Mutating a minibinder against an RsbRD N-terminal domain protein

The target is an RsbT co-antagonist protein RsbRD N-terminal domain-containing protein from an unclassified member of the Parcubacteria group. Its site is mostly helical, mixing aromatic and aliphatic side chains with charged ones.

The target sequence, possibly one domain of the protein: MHEIQEALGELWNAVERLRAVRDGEQLNGFLAGLAPETEFAVIKLQAGIKTLLPEPSGKVQTALEVAERIEKTAFDMWAKRDATLLPGVLTRWADEITLSLRSIYRLLNINSPTV

The starting binder, 87 residues long: SELDPELKFESLRDFKKIKEKGEESEGDPNFEEKVEEALEELEELAEKYKELSPELAEIIEEVLEIYSNLLKDLVEKVEEEEEEEEE

This is the structural model for those sequences.
Amino acid sequence: MHEIQEALGELWNAVERLRAVRDGEQLNGFLAGLAPETEFAVIKLQAGIKTLLPEPSGKVQTALEVAERIEKTAFDMWAKRDATLLPGVLTRWADEITLSLRSIYRLLNINSPTV
Amino acid sequence: SELDPELKFESLRDFKKIKEKGEESEGDPNFEEKVEEALEELEELAEKYKELSPELAEIIEEVLEIYSNLLKDLVEKVEEEEEEEEE
């Protein structure tokens, strides 16, 4: 559980950093740094979630699948690290991670850090 | 001086590819042998990246342990399922 909370905190930090970028701001390696940080946090999150097996396996398995969506977002950030991004792409990634994190909290019956 | 983000992401991607190769061998008659090969590849990959960037060593060791345990647990799960499947 402690490992899960640590990984979740790292992923929330990634969301906050994505949301802090202003429209038109130069990224200058921002995604190149953030993508591997996000991926490593997902790897740790998945490892922590797997320690909950063989508990209620349906919810735990679903939480692992939701974590995979965050991993795909990290790969997207990496793939586009040097690209010119359309407006709203960073917000879209932040929203996707946010929804995934909230689903994981619900599935694992964990309190949100701000509640 | 700092962690090289290209090496960091490249290593994570390469570890993931080997882990996925091991997982995809599930159902193969030689599954356990193929997982052993994947575990050896993970060890070799870890040595490669630690040599290229000693600064990544802690991350590399952690990912190595995570993915190695994942594959070992998968073999154990499949063996349990095979013991239960009789026709």

The binder's helix 1 lies against target Pro36, Phe75 and Trp78, while its helix 3 covers target Phe40, Ile43 and Ala47. Structures and outcomes alike are computed rather than measured, with each effect judged by comparing predicted interfaces. Every mutation is made in the template, the best binder so far, which begins as the starting design.

1. The first mutant changes lysine 16 to methionine, isoleucine 59 to phenylalanine and tyrosine 67 to phenylalanine. The lysine forms a salt bridge with target Glu71; the others touch target Phe40 and Ile43, respectively. Predicted affinity is far lower, with no reliable pose. Losing the charge pair is one possible cause.

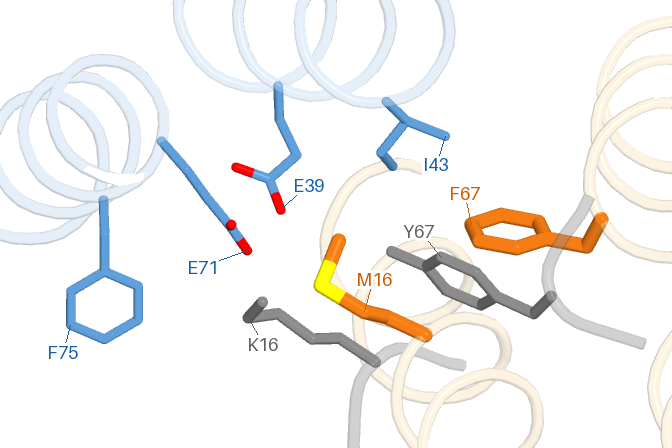
Lysine 16 to methionine and tyrosine 67 to phenylalanine near target Ile43 and Glu71, with old side chains gray, new ones orange and target residues blue. The close-ups each come from a single predicted structure, whose polar contacts are dashed; the text goes by what most predictions agree on, which may be fewer bonds.

2. In helix 1, lysine 8 goes to arginine, phenylalanine 9 to tyrosine and lysine 16 to arginine. The lysines meet target Pro36 and Glu71, and the phenylalanine sits among target Ala35, Pro36, Phe75 and Trp78. Computed binding goes down sharply, leaving the placement uncertain. A hydroxyl may be unwelcome in that nonpolar pocket, though either arginine could contribute.

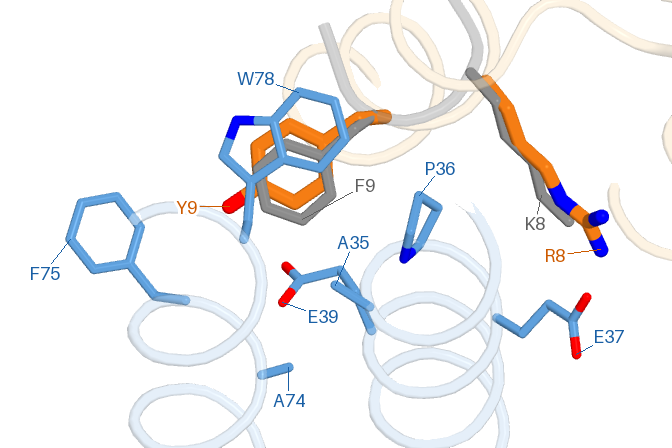
Phenylalanine 9 to tyrosine and lysine 8 to arginine, with target Pro36, Phe75 and Trp78.

3. This mutant combines lysine 8 to arginine, phenylalanine 9 to glutamine and isoleucine 59 to valine, at contacts with the target's Pro36, Phe75–Trp78 pocket and Phe40. Predicted affinity is much lower, and no dependable complex emerges. A flexible, polar amide is probably a poor substitute for an aromatic ring.

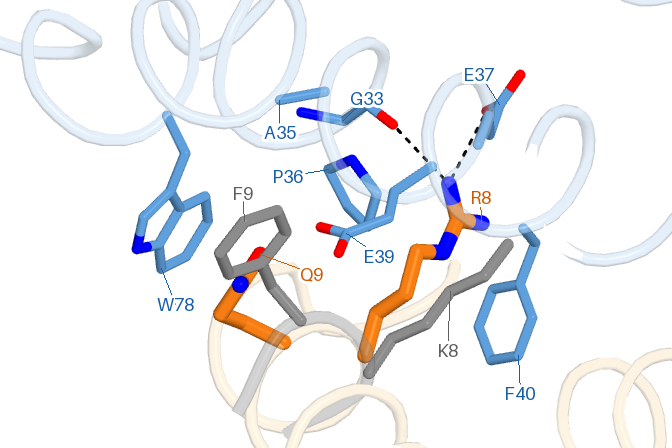
Phenylalanine 9 to glutamine and lysine 8 to arginine beside target Pro36 and Trp78.

4. Glutamate 6 to arginine accompanies lysine 8 to arginine and phenylalanine 9 to tyrosine. The glutamate rests on target Trp78 and pairs with target Arg81; the other two share target Pro36. Computed binding goes far down, without a settled pose. The reversed charge may repel target Arg81, although the companion mutations have already fared badly without it.

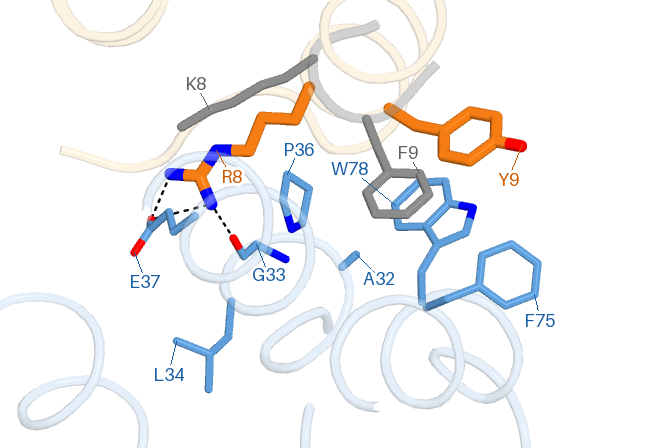
Phenylalanine 9 to tyrosine and lysine 8 to arginine near target Pro36, Glu37 and Trp78.

5. Next come glutamate 6 to aspartate, shortening the partner of target Trp78 and Arg81, and leucine 45 to alanine, in helix 2 with no stable target contact. Predicted affinity is lower. Binder Asp6 keeps the salt bridge but leaves the tryptophan, while binder Phe9 gains target Glu39. Glutamate's extra methylene may supply useful packing, or the alanine may loosen the binder's fold.

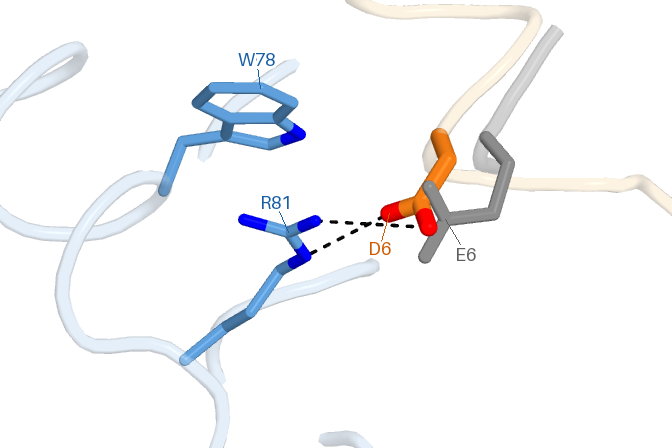
Glutamate 6 to aspartate, with target Trp78 and Arg81.

6. Lysine 8 to isoleucine and phenylalanine 9 to glutamate alter the contacts around target Pro36, while isoleucine 66 to valine trims a side chain touching target Ile43 and Ala47. Computed binding drops steeply, and the binder cannot be placed reliably. Burying a carboxylate in the aromatic pocket, near target Glu39, is likely costly.

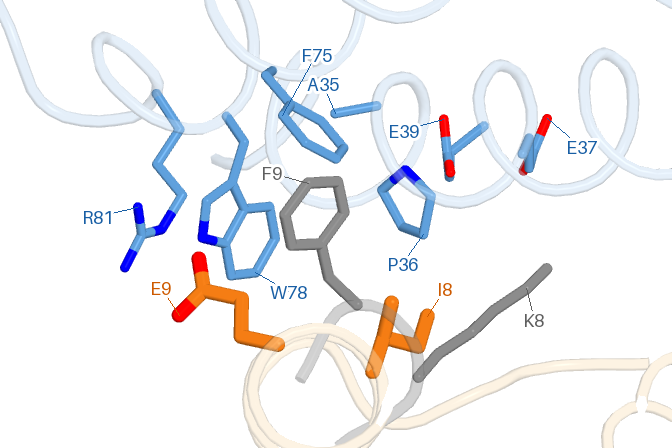
Phenylalanine 9 to glutamate and lysine 8 to isoleucine, overlaid on the template's pose near target Pro36, Glu39 and Phe75.

7. Here the mutations are glutamate 6 to lysine, lysine 16 to arginine and glutamate 62 to isoleucine. The first two originally pair with target Arg81 and Glu71; the third leans on target Phe40. Predicted affinity comes out lower. Binder Lys6 still touches target Trp78 but loses the salt bridge, and binder Ile62 retains target Phe40. The new arginine lies against target Glu71, pairs instead with target Glu39 and hydrogen-bonds to target Gln46. These gains apparently do not repay the lost charge pairs.

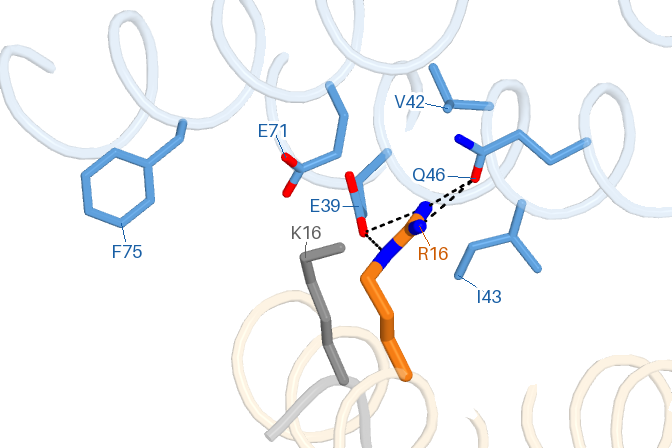
Lysine 16 to arginine among target Glu39, Gln46 and Glu71.

8. Leucine 12 to alanine is paired with isoleucine 59 to phenylalanine. Both original residues touch target Phe40, and the leucine also reaches target Pro36, Glu39 and Ile43. Computed binding goes down a long way, with no trustworthy pose. Alanine plausibly leaves a cavity in the middle of the interface, though its effect is not isolated.

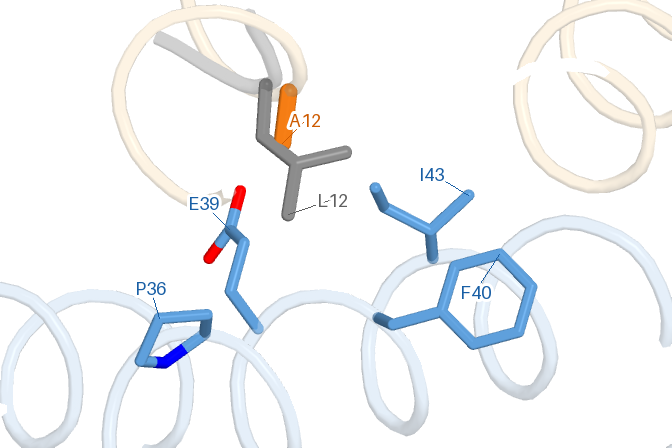
Leucine 12 to alanine against target Pro36, Glu39, Phe40 and Ile43.

9. A single mutation, lysine 16 to alanine, replaces the side chain that lies along target Glu71 and pairs with its charge. Predicted affinity is far lower, and the pose becomes uncertain. This template evidently depends on the lysine, probably for its salt bridge, which could also explain the first mutant.

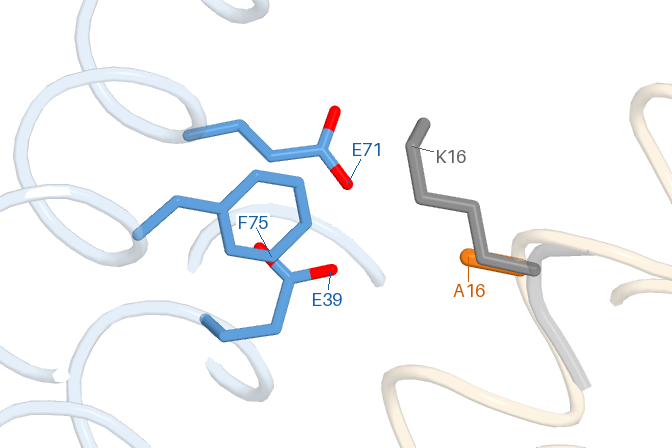
Lysine 16 to alanine near target Glu39, Glu71 and Phe75.

10. Leucine 12 to glycine and lysine 16 to isoleucine change neighboring turns of helix 1, facing the target's Pro36-to-Ile43 stretch and Glu71. Computed binding falls heavily, and no convincing complex forms. Beyond removing packing and a charge pair, these mutations may weaken the helix, since glycine makes the backbone more flexible.

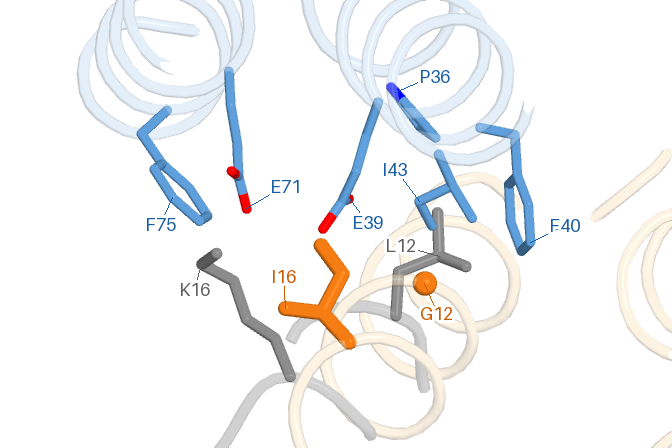
Lysine 16 to isoleucine and leucine 12 to glycine, with target Pro36, Phe40 and Glu71.

11. Glutamate 6 to lysine and lysine 16 to glutamate reverse the charges facing target Arg81 and Glu71, and glutamate 62 to tyrosine changes a contact with target Phe40. The result is much lower predicted affinity and an unresolved pose. Both salt bridges would become like-charge pairs, a likely source of repulsion.

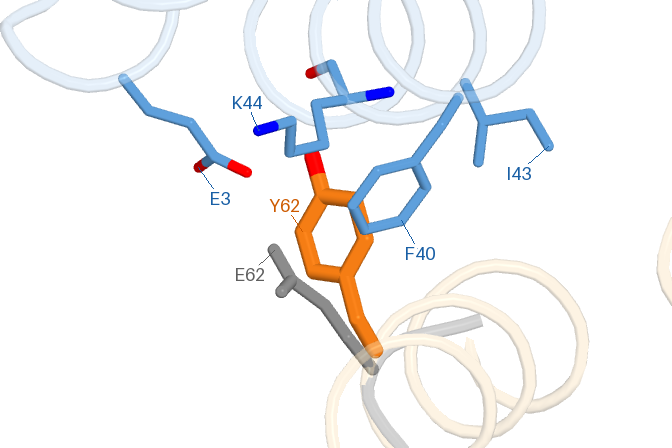
Glutamate 62 to tyrosine, superimposed on the template's pose beside target Phe40, Ile43 and Lys44.

12. Lysine 8 to arginine and phenylalanine 9 to tyrosine, both over target Pro36, now come with glutamate 62 to arginine, over target Phe40. Computed binding is far down, with no reliable placement. Every mutant carrying the first two mutations behaves this way, which casts suspicion on the pair without separating them.

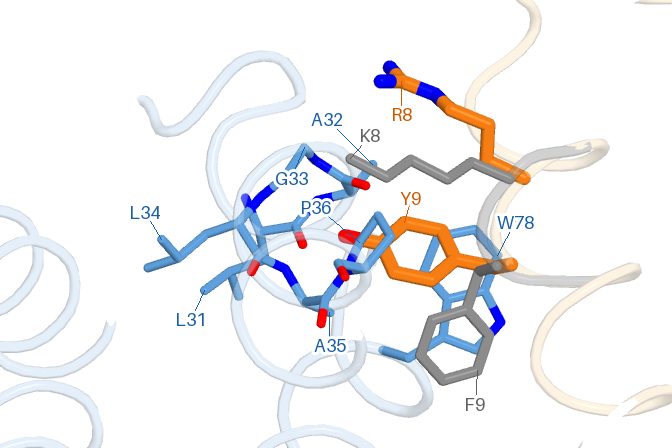
Phenylalanine 9 to tyrosine and lysine 8 to arginine, overlaid on the template's pose near target Ala35, Pro36 and Trp78.

13. At the start of helix 1, proline 5 to isoleucine changes a contact with target Ala32, and glutamate 6 to serine changes the partner of target Trp78 and Arg81. Predicted affinity is lower by a wide margin, and the pose is doubtful. Serine, short and neutral, probably keeps neither of the glutamate's interactions.

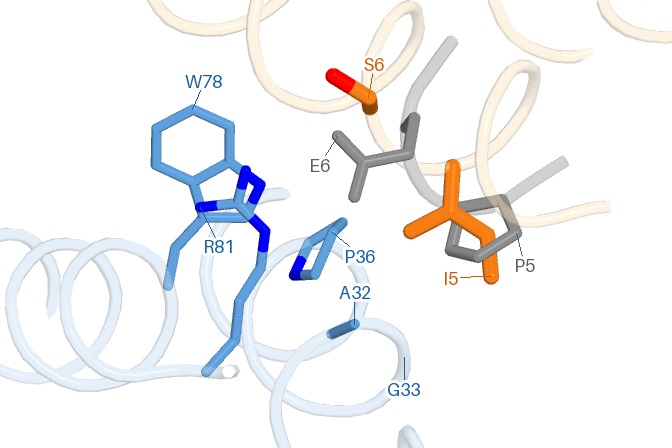
Proline 5 to isoleucine and glutamate 6 to serine beside target Ala32, Trp78 and Arg81.

14. This mutant carries proline 5 to aspartate, isoleucine 66 to threonine and tyrosine 67 to phenylalanine. The proline touches target Ala32, the other two target Ile43, and the isoleucine also target Ala47. Computed binding goes down greatly, leaving no dependable contacts to inspect. Aspartate and threonine may be too polar for these surfaces.

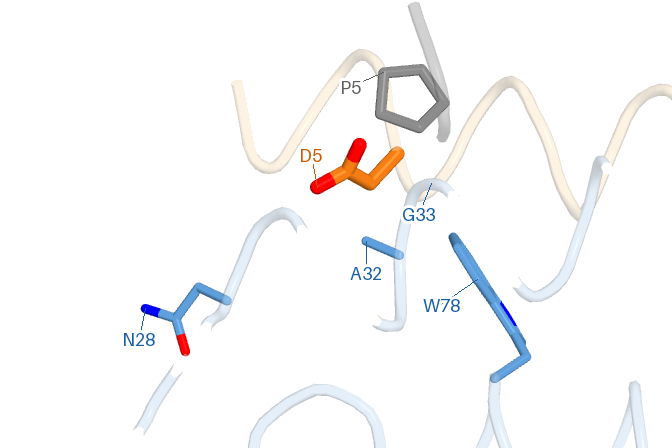
Proline 5 to aspartate near target Ala32, Gly33 and Trp78.

15. Proline 5 to phenylalanine is made alone, at the contact with target Ala32. Predicted affinity is lower. The ring keeps that contact and adds target Gly33 and Trp78, so the contacts do not explain the loss. Proline's constrained backbone may simply suit the beginning of this helix.

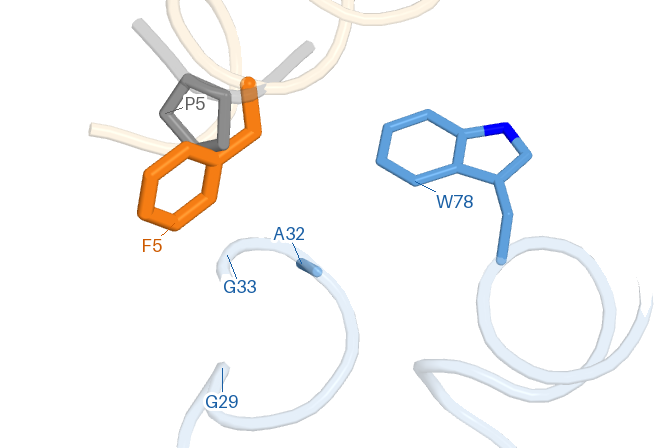
Proline 5 to phenylalanine, with target Ala32, Gly33 and Trp78.

16. Phenylalanine 9 to leucine, in the target's Phe75–Trp78 pocket, is combined with isoleucine 66 to tyrosine, over target Ile43 and Ala47, and leucine 70 to lysine, against target Lys50. Computed binding drops sharply, with no clear pose. Leucine may underfill the pocket, tyrosine may crowd its neighbors, and the new lysine would face a like charge.

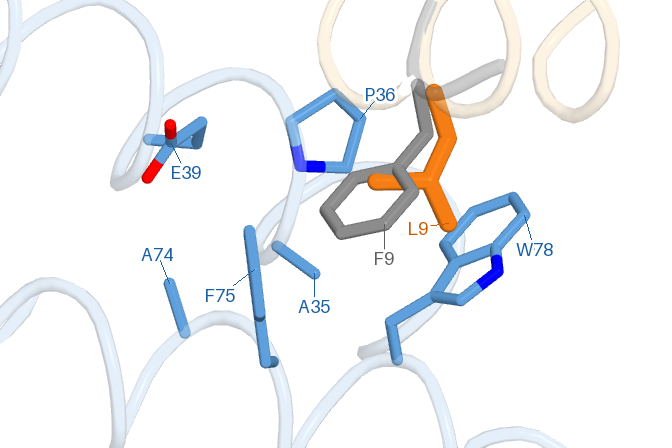
Phenylalanine 9 to leucine, placed on the template's pose among target Pro36, Phe75 and Trp78.

17. Leucine 45 to valine, isoleucine 59 to phenylalanine and serine 68 to valine are made together. Only the isoleucine steadily touches the target, at Phe40. Predicted affinity is higher, and all three mutations enter the template, until now the starting design. Binder Phe59 lies against target Phe40, which binder Leu12 no longer touches, and neither valine makes a lasting target contact. Ring-to-ring packing may help, or the valines may act through the binder's fold. The losses in mutants 1 and 8 now seem more likely due to Phe59's companions there.

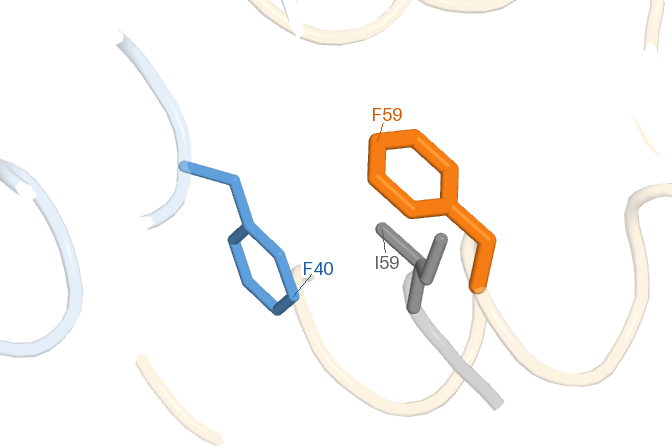
Isoleucine 59 to phenylalanine beside target Phe40.

18. On this template, phenylalanine 9 to tryptophan enlarges the ring among target Ala35, Pro36, Phe75 and Trp78. Computed binding goes up, and the mutation is kept. The indole retains those neighbors and adds target Glu39 and Ala74, while binder Ile66 loses target Ile43. Tryptophan probably fills the pocket more completely, so any trouble with tyrosine is more plausibly its hydroxyl than its bulk.

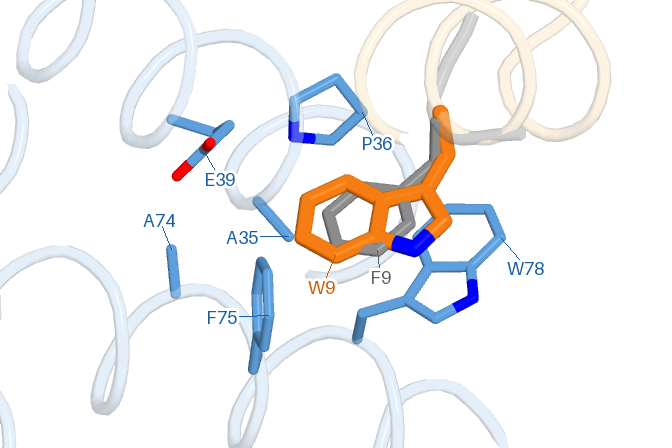
Phenylalanine 9 to tryptophan among target Pro36, Glu39, Ala74, Phe75 and Trp78.

19. Arginine 13 to methionine changes a helix 1 residue with no stable target contact, and tyrosine 67 to glutamate changes one resting on target Ile43. Predicted affinity is higher, and both are carried forward. Binder Met13 settles against target Glu39 and Phe75, whereas binder Glu67 only grazes target Ile43. Binder Leu12 regains target Phe40, and binder Lys77 hydrogen-bonds to the backbone of target Lys50 and Leu53. Binder Trp9, Lys16 and Leu70 lose their packing against target Ala74, Glu71 and Lys50, respectively. Methionine may extend the nonpolar patch beside the tryptophan, but either mutation could drive the gain.

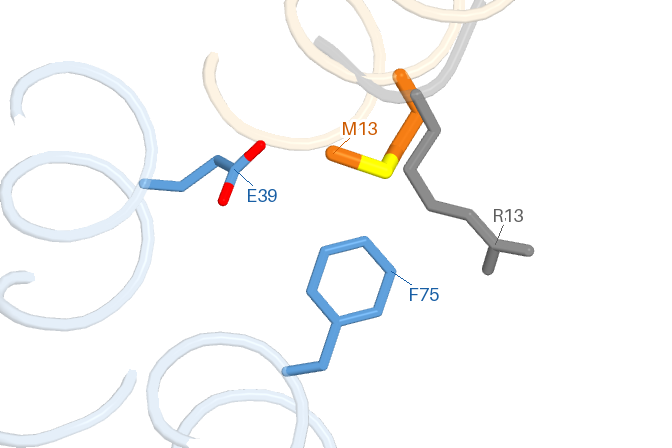
Arginine 13 to methionine, with target Glu39 and Phe75.

Mutant 19 is the best overall, with a confidently modelled interface and far higher predicted affinity than the start. It differs from the starting binder by Trp9, Met13, Val45, Phe59, Glu67 and Val68.

Its sequence: SELDPELKWESLMDFKKIKEKGEESEGDPNFEEKVEEALEELEEVAEKYKELSPELAEFIEEVLEIEVNLLKDLVEKVEEEEEEEEE

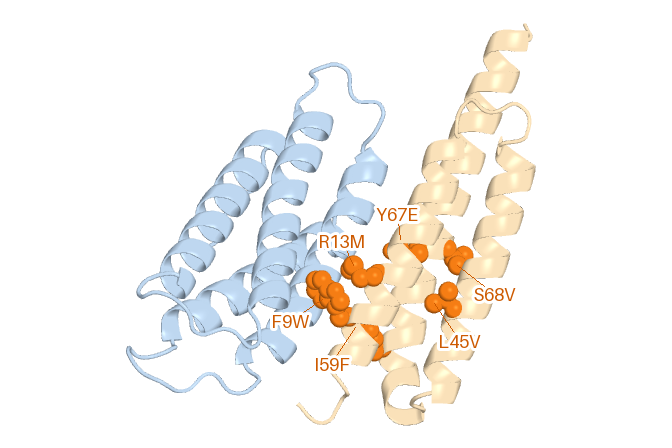
The final complex, with the target pale blue, the binder pale orange and side chains that differ from the start as orange spheres.

The predictions favor a largely nonpolar face on binder helix 1: tryptophan at position 9 between target Pro36, Phe75 and Trp78, flanked by leucine at 12 and methionine at 13. The tryptophan is the only gain traced to a single mutation. They also favor proline at 5, and glutamate at 6, which reaches both target Trp78 and Arg81. Binder Lys8 stays on target Pro36 but is never changed alone. Binder Lys16 matters greatly in the starting design, although it is not among the final steady contacts.

On helix 3, the favored binder surrounds target Phe40 with its own Phe59, Glu62, Val63 and Ile66, mostly aromatic and aliphatic packing, and sets its Leu70 on target Ala47. Polar contacts complete that end of the site: binder Lys77 meets the target backbone, and binder Glu23, from helix 1, pairs with target Lys50 despite the nearby like charge of binder Lys19.

The predictions disfavor phenylalanine at binder position 5 and, in the starting design, alanine at 16. With less certainty, because the mutations come in groups, they also argue against tyrosine or nonaromatic residues at 9, very small residues at 12, a shorter side chain at 6, and reversed charges facing target Arg81 or Glu71.